# A minibinder at the surface of RuvC

The target is the bacterial crossover junction endodeoxyribonuclease RuvC.

Target sequence: MIILGVDPGSLRTGYGAIETDGRRHRLLEMGTFAPSPRLELPLRLRAIHAGLAKVIARLRPDVLAVEDVFHAANARSALVLGHVRGVVLLAGADAGLAVSAFPPATVKVQVTGFGRAEKAQVAMMVSRILALEEQASGDAADALAVALCHAHLSAVARPAS

Starting binder, 69 residues: MTELERRDREKDRQMAEVIRRYAENPAIALEAVREARRIVGKRPTLEQYRQFFRLAMEAGYDPEAILNE

All structures and binding effects described here come from computation, not from measurement.

## The target-facing side of helix 3

The first variant carries the swap E58V in the binder's helix 3, where E58 only grazes the target's F114. Its affinity is estimated to be lower than that of the template, meaning the best design so far, here the starting binder. V58 finds no lasting contact, and binder Y49 loses its hydrogen bond to target R128, although a few contacts form elsewhere. Valine's poor fit in helices may contribute.

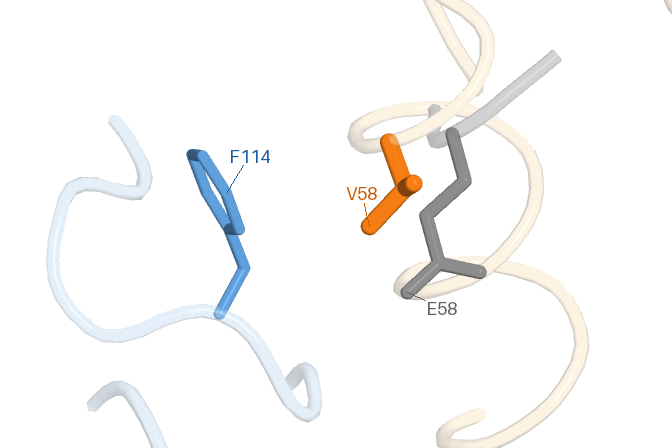
E58V beside target F114, with the old side chain in gray, the new one in orange and target residues in blue. The close-ups each come from a single predicted structure, whose polar contacts are dashed; a bond that most other predictions lack is treated as absent in the text.

R54K changes a helix 3 arginine that brushes the target's T112 and G113. Predicted binding comes out about equal to the template's. Lysine brushes the same residues, suggesting that either long, positive side chain will do. The bond from binder Y49 to target R128 disappears here too, so it seems dispensable.

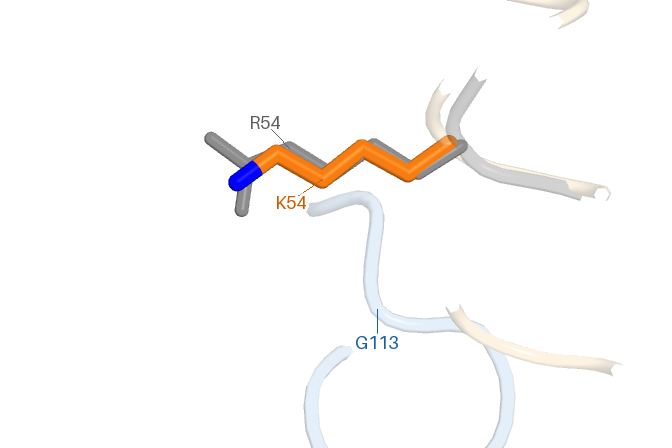
R54K beside target G113.

The next variant pairs R50L with E64R. Binder R50 hydrogen-bonds to the target's Q110 backbone and H152 while lying against V111, T112 and G113; E64, in helix 4, rests on target M124. The pair is predicted to reduce affinity sharply, and no reliable bound arrangement emerges. Leucine cannot make arginine's side-chain hydrogen bonds, but the charge reversal at 64 could also be responsible.

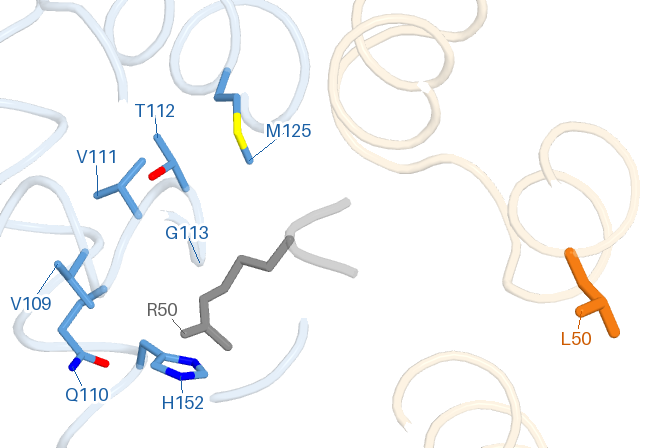
R50L, overlaid on the template's pose, with target V109 through G113, M125 and H152.

R54N returns to the arginine that skims target T112 and G113. Affinity is estimated to fall below the template's. N54 only grazes target G113 and F114, and binder R50 loses touch with G113. Since lysine is tolerated, length, positive charge or a liking for helices may be what matters here.

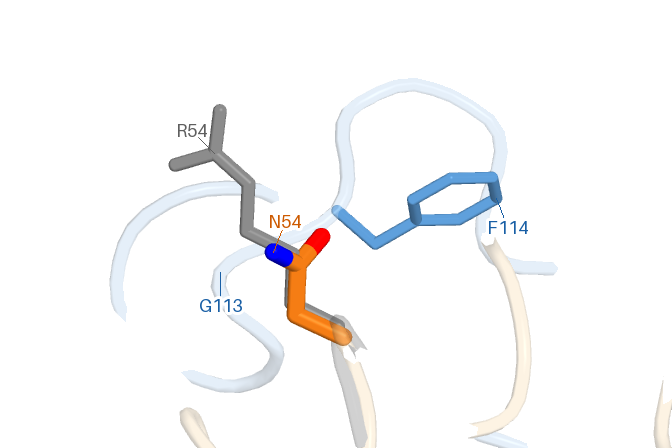
R54N beside target G113 and F114.

## Helix 1 and the target's arginine loop

L4I and D8H alter two helix 1 residues that meet target R24, L4 by packing and D8 through a salt bridge. Modelled binding comes out weaker than the template's. I4 still touches R24, but H8 has no stable partner, and the binder's R43 and T45 also let go of R24. Losing the negative charge is a plausible cause, though neither swap is tested alone.

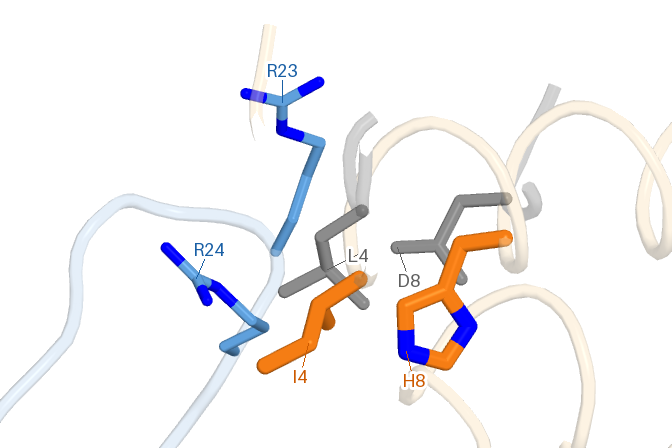
L4I and D8H near target R23 and R24.

## The nonpolar face of helix 3

L46F and Q48L both fall in helix 3. L46 sits against the target's I129 and H152, while Q48 has no consistent contact. The pair is predicted to enhance affinity and becomes the new template. F46 keeps those neighbours, reaches target H25, V111 and M125, and forms a backbone-to-backbone hydrogen bond with target R23. L48 stays clear of the target. The larger ring probably fills this largely nonpolar pocket more completely, but L48 could help indirectly by stabilizing the helix.

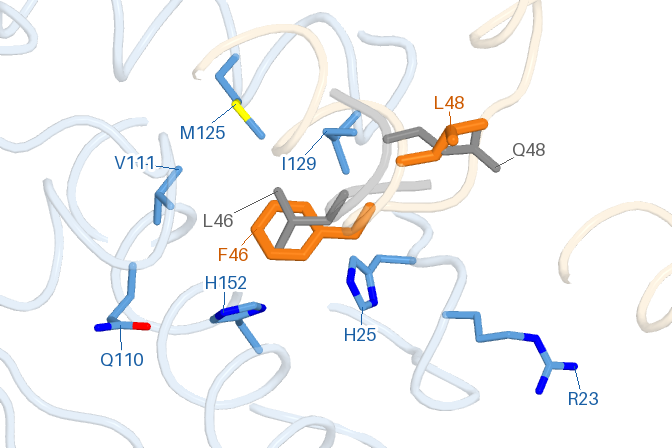
L46F and Q48L with target R23, H25, Q110, V111, M125, I129 and H152.

Y49V and F53Y change two aromatic residues of the same helix. Y49 lies over target M125, R128 and I129, and F53 nestles among target T112, F114, A117, Q121, M124 and M125. Estimated affinity is far below the template's, and the complex cannot be modelled with confidence. Valine would cover much less surface, while tyrosine would bring a hydroxyl into a crowded, mostly nonpolar site. Either could account for the loss.

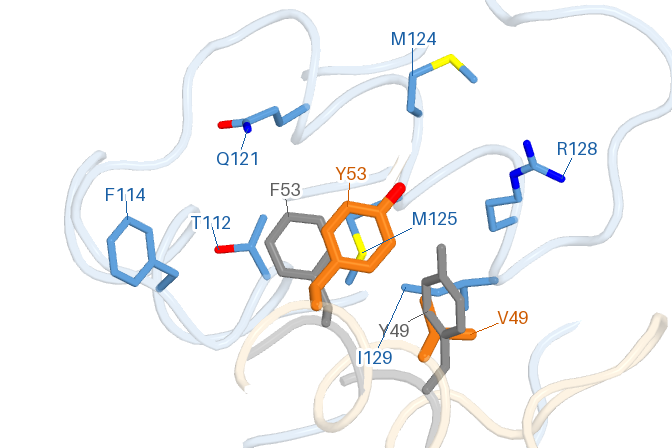
Y49V and F53Y with target T112, F114, Q121, M124, M125, R128 and I129.

## Around the rim

K11Y replaces a helix 1 lysine that has no regular contact with the target. Predicted binding comes out stronger, and this variant becomes the template. Y11 makes no steady contact either. Elsewhere, binder F46 reaches target L148 and binder R50 settles against target Q110 and T112, while T45 and F46 give up contacts with the target's R23–R24 loop. The effect appears indirect, perhaps a small change in how the binder sits.

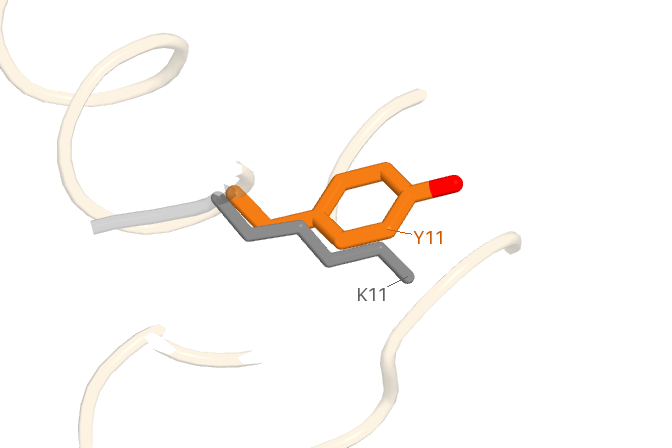
K11Y, with no target residue near enough to be drawn.

M57H comes with E64Y. Binder M57, in helix 3, leans on target F114, and E64 leans on target M124. Together the swaps are predicted to reduce affinity greatly, leaving no dependable binding pose. Both exchange a flexible side chain for a rigid ring, which these sites may struggle to accommodate, though their effects cannot be separated.

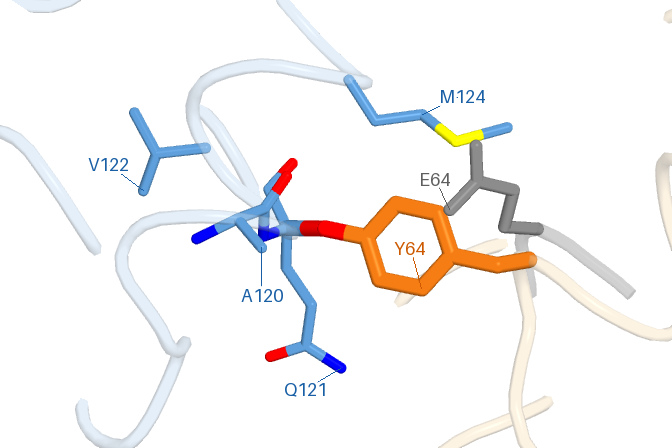
E64Y with target A120, Q121, V122 and M124.

T45E changes the loop residue just before helix 3, which makes only glancing contact with target R24. Affinity is estimated to be far lower than the template's, and the binder has no trustworthy placement. So slight a contact does not explain this. Threonine often caps the start of a helix, so the swap may unsettle helix 3.

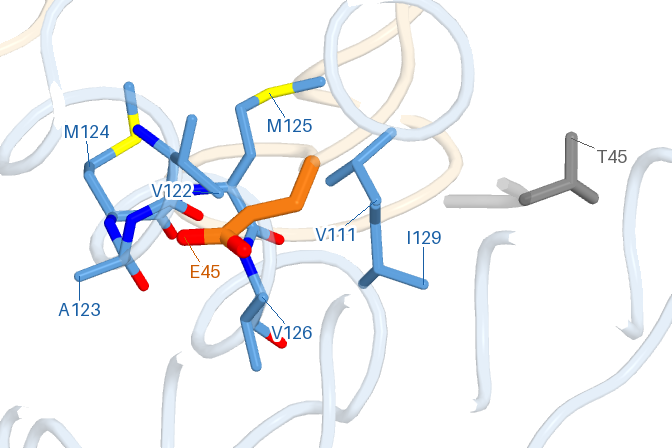
T45E, overlaid on the template's pose, with target V111, V122 through V126 and I129.

The next variant combines D8E and P63E. Binder D8 now forms salt bridges with target R23 and R24, while P63, in helix 4, lightly touches target Q121 and M124. Computed binding comes out much weaker, with no convincing complex. Glutamate preserves the charge at 8 but lengthens its reach, and removing proline may loosen the start of helix 4. The cause remains unresolved.

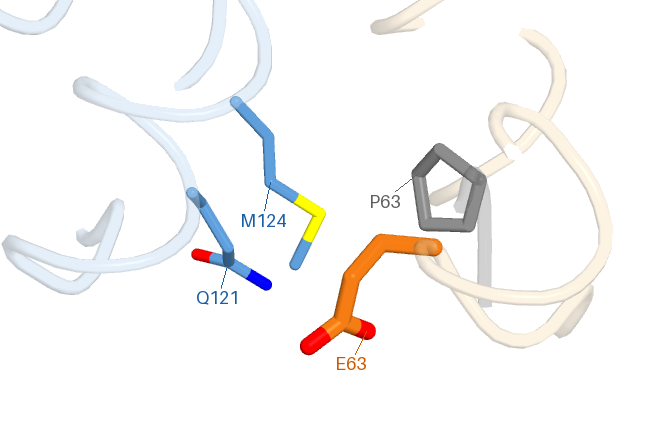
P63E beside target Q121 and M124.

## The acidic residues and the H152 region

D12N accompanies F46L. In helix 1, D12 forms a salt bridge with target R23, and F46 occupies the pocket lined by target H25, V111, I129, L148 and H152. The pair is predicted to reduce affinity strongly. N12 loses the bridge, and L46 no longer reaches H25 or L148. This fits the idea that the pocket prefers a large ring, although the change at 12 may contribute.

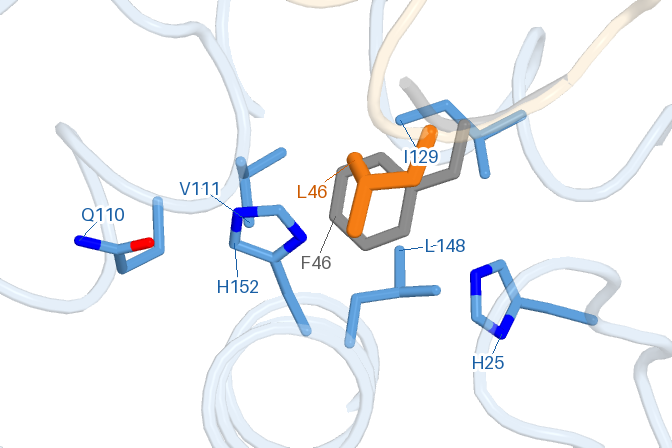
F46L with target H25, Q110, V111, I129, L148 and H152.

D8E appears again, now with R50F. D8 bridges to target R23 and R24, while R50 touches target T112 and hydrogen-bonds to the target's Q110 backbone and H152. Estimated affinity lies far below the template's. E8 retains its salt bridges. F50 rests against much the same surface as arginine but makes no hydrogen bonds, and binder F53 loses contact with target F114 and A117. Position 50 is thus the likelier culprit, with bulk apparently no substitute for polar bonding.

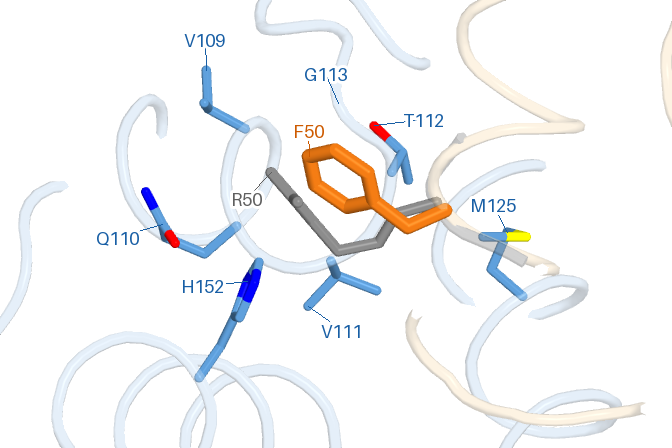
R50F with target V109 through G113, M125 and H152.

R50S and L67W replace that same arginine, bonded to target Q110 and H152, and a helix 4 leucine lying against target M124 and R128. Modelled binding comes out much weaker, and no pose is credible. Serine can hydrogen-bond but is probably too short to span the gap, while tryptophan may be too bulky at 67.

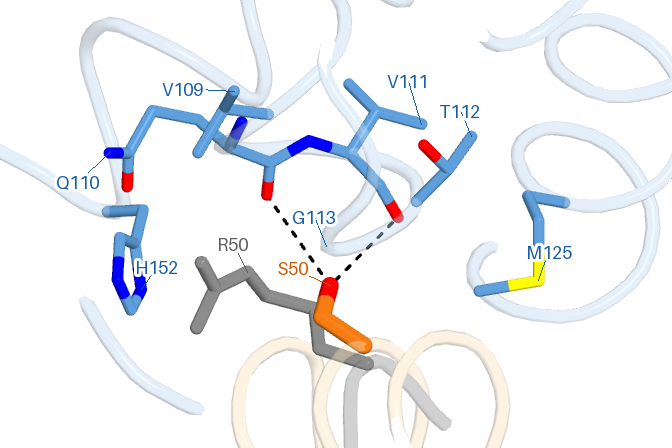
R50S with target V109 through G113, M125 and H152.

## The binder's loops and helix 4

R43W is paired with L67Y. The binder's loop residue R43 sits near target R24, positive charge beside positive charge, and L67 touches target M124 and R128. The pair is predicted to reduce affinity. W43 just brushes R24, Y67 keeps R128 but loses M124, and binder R50 loses its hydrogen bond to target H152. Any relief from charge repulsion seems outweighed by a poorer fit.

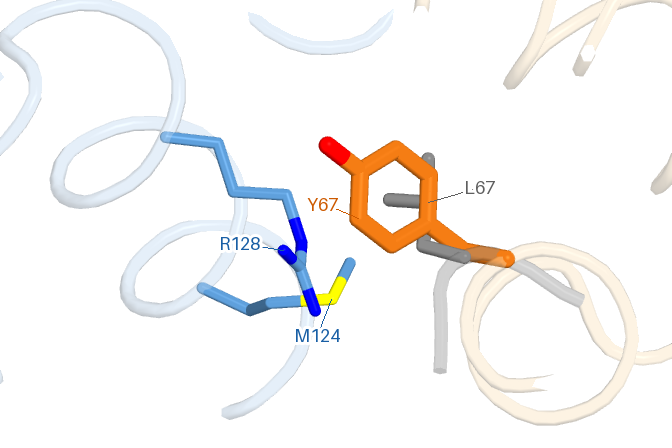
L67Y beside target M124 and R128.

D12G and R43H change the aspartate that bridges to target R23 and the arginine close to target R24. Affinity is estimated to be higher than the template's, so both swaps carry forward. G12 has no stable target contact and H43 only skims R24, while binder R50 trades packing against target Q110 for G113. Easing the repulsion at 43 is a plausible reason, though it is not isolated. The D12 salt bridge appears expendable in this setting, which points further toward F46L in the earlier D12N pairing.

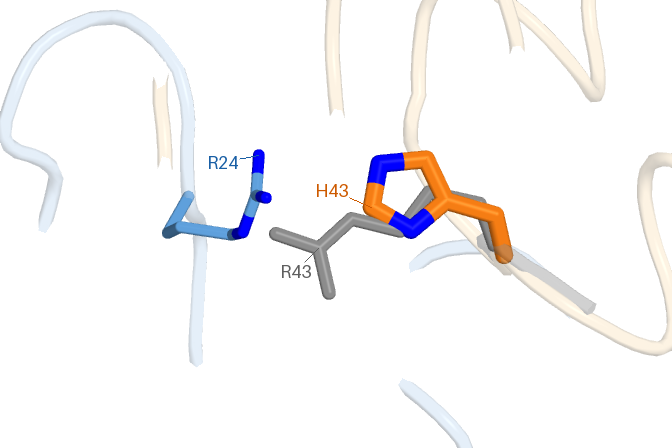
R43H beside target R24.

D8L is combined with L67Y, changing the aspartate that engages target R23 and R24 and the leucine against target M124 and R128. Predicted binding comes out far weaker than the template's, with no reliable docking position. Leucine cannot form salt bridges, and with D12 gone, D8 is probably all the more important to this loop. Y67 may add to the loss.

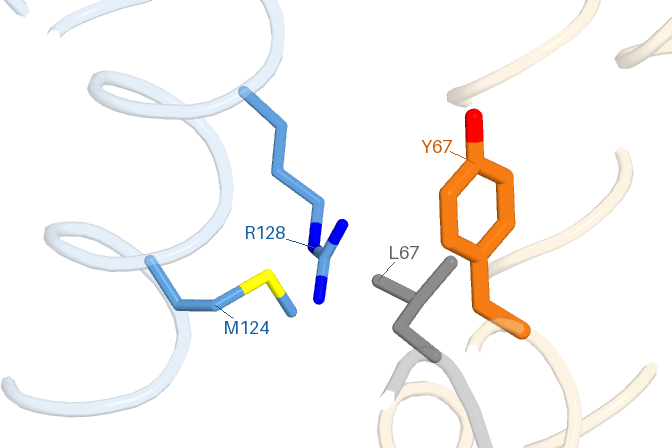
L67Y with target M124 and R128.

Y61F removes the hydroxyl from a binder loop residue that has no lasting target contact. It is predicted to be affinity-neutral, and the template stays. F61 also stays off the target, suggesting that the hydroxyl matters little.

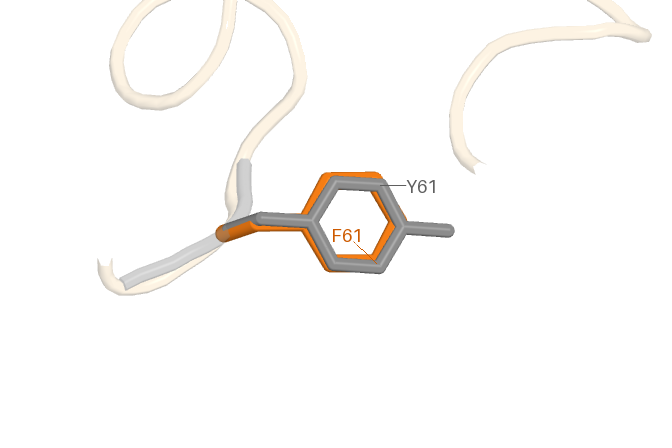
Y61F, with no target residue close enough to be shown.

## The whole interface

The best design carries K11Y, D12G, R43H, L46F and Q48L. Its predicted binding is far stronger than the starting binder's, and its interface is modelled with confidence.

Final binder: MTELERRDREYGRQMAEVIRRYAENPAIALEAVREARRIVGKHPTFELYRQFFRLAMEAGYDPEAILNE

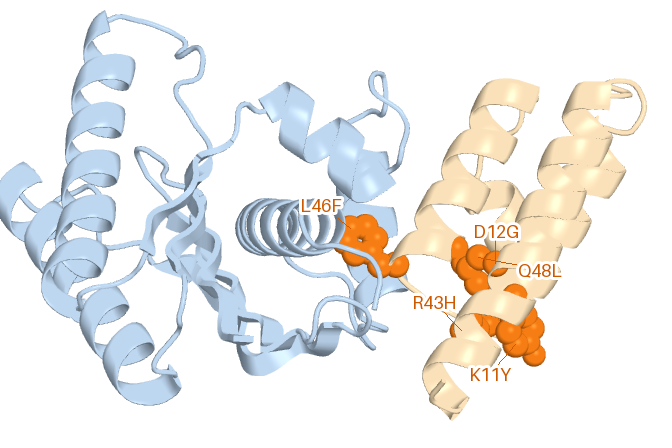
The final complex, with the target pale blue, the binder pale orange and side chains that differ from the start as orange spheres.

The predictions favor a binder whose helix 3 carries the interface. They favor a large aromatic side chain at 46 for the pocket between target H25, V111, I129, L148 and H152, with Y49 and F53 covering the surface around target M125. Position 50 seems to need arginine's reach and hydrogen bonds to the target's Q110 backbone and H152. Every variant replacing it is predicted to bind far more weakly, although each also has a second swap.

At the edges, the predictions favor aspartate at binder position 8 facing target R23 and R24, and arginine or lysine at 54. They also support keeping M57 against target F114, and E64 and L67 against target M124, with N68 hydrogen-bonded to target R128. Away from the target, tyrosine is favored at 11, and either tyrosine or phenylalanine at 61.

The changes to avoid, on these predictions, are T45E, R54N and E58V, each unfavorable alone. Evidence from paired swaps also argues against shrinking F46, removing the charge at 8, placing a bulky ring at 67, or keeping a positive charge at 43 next to the target's R24.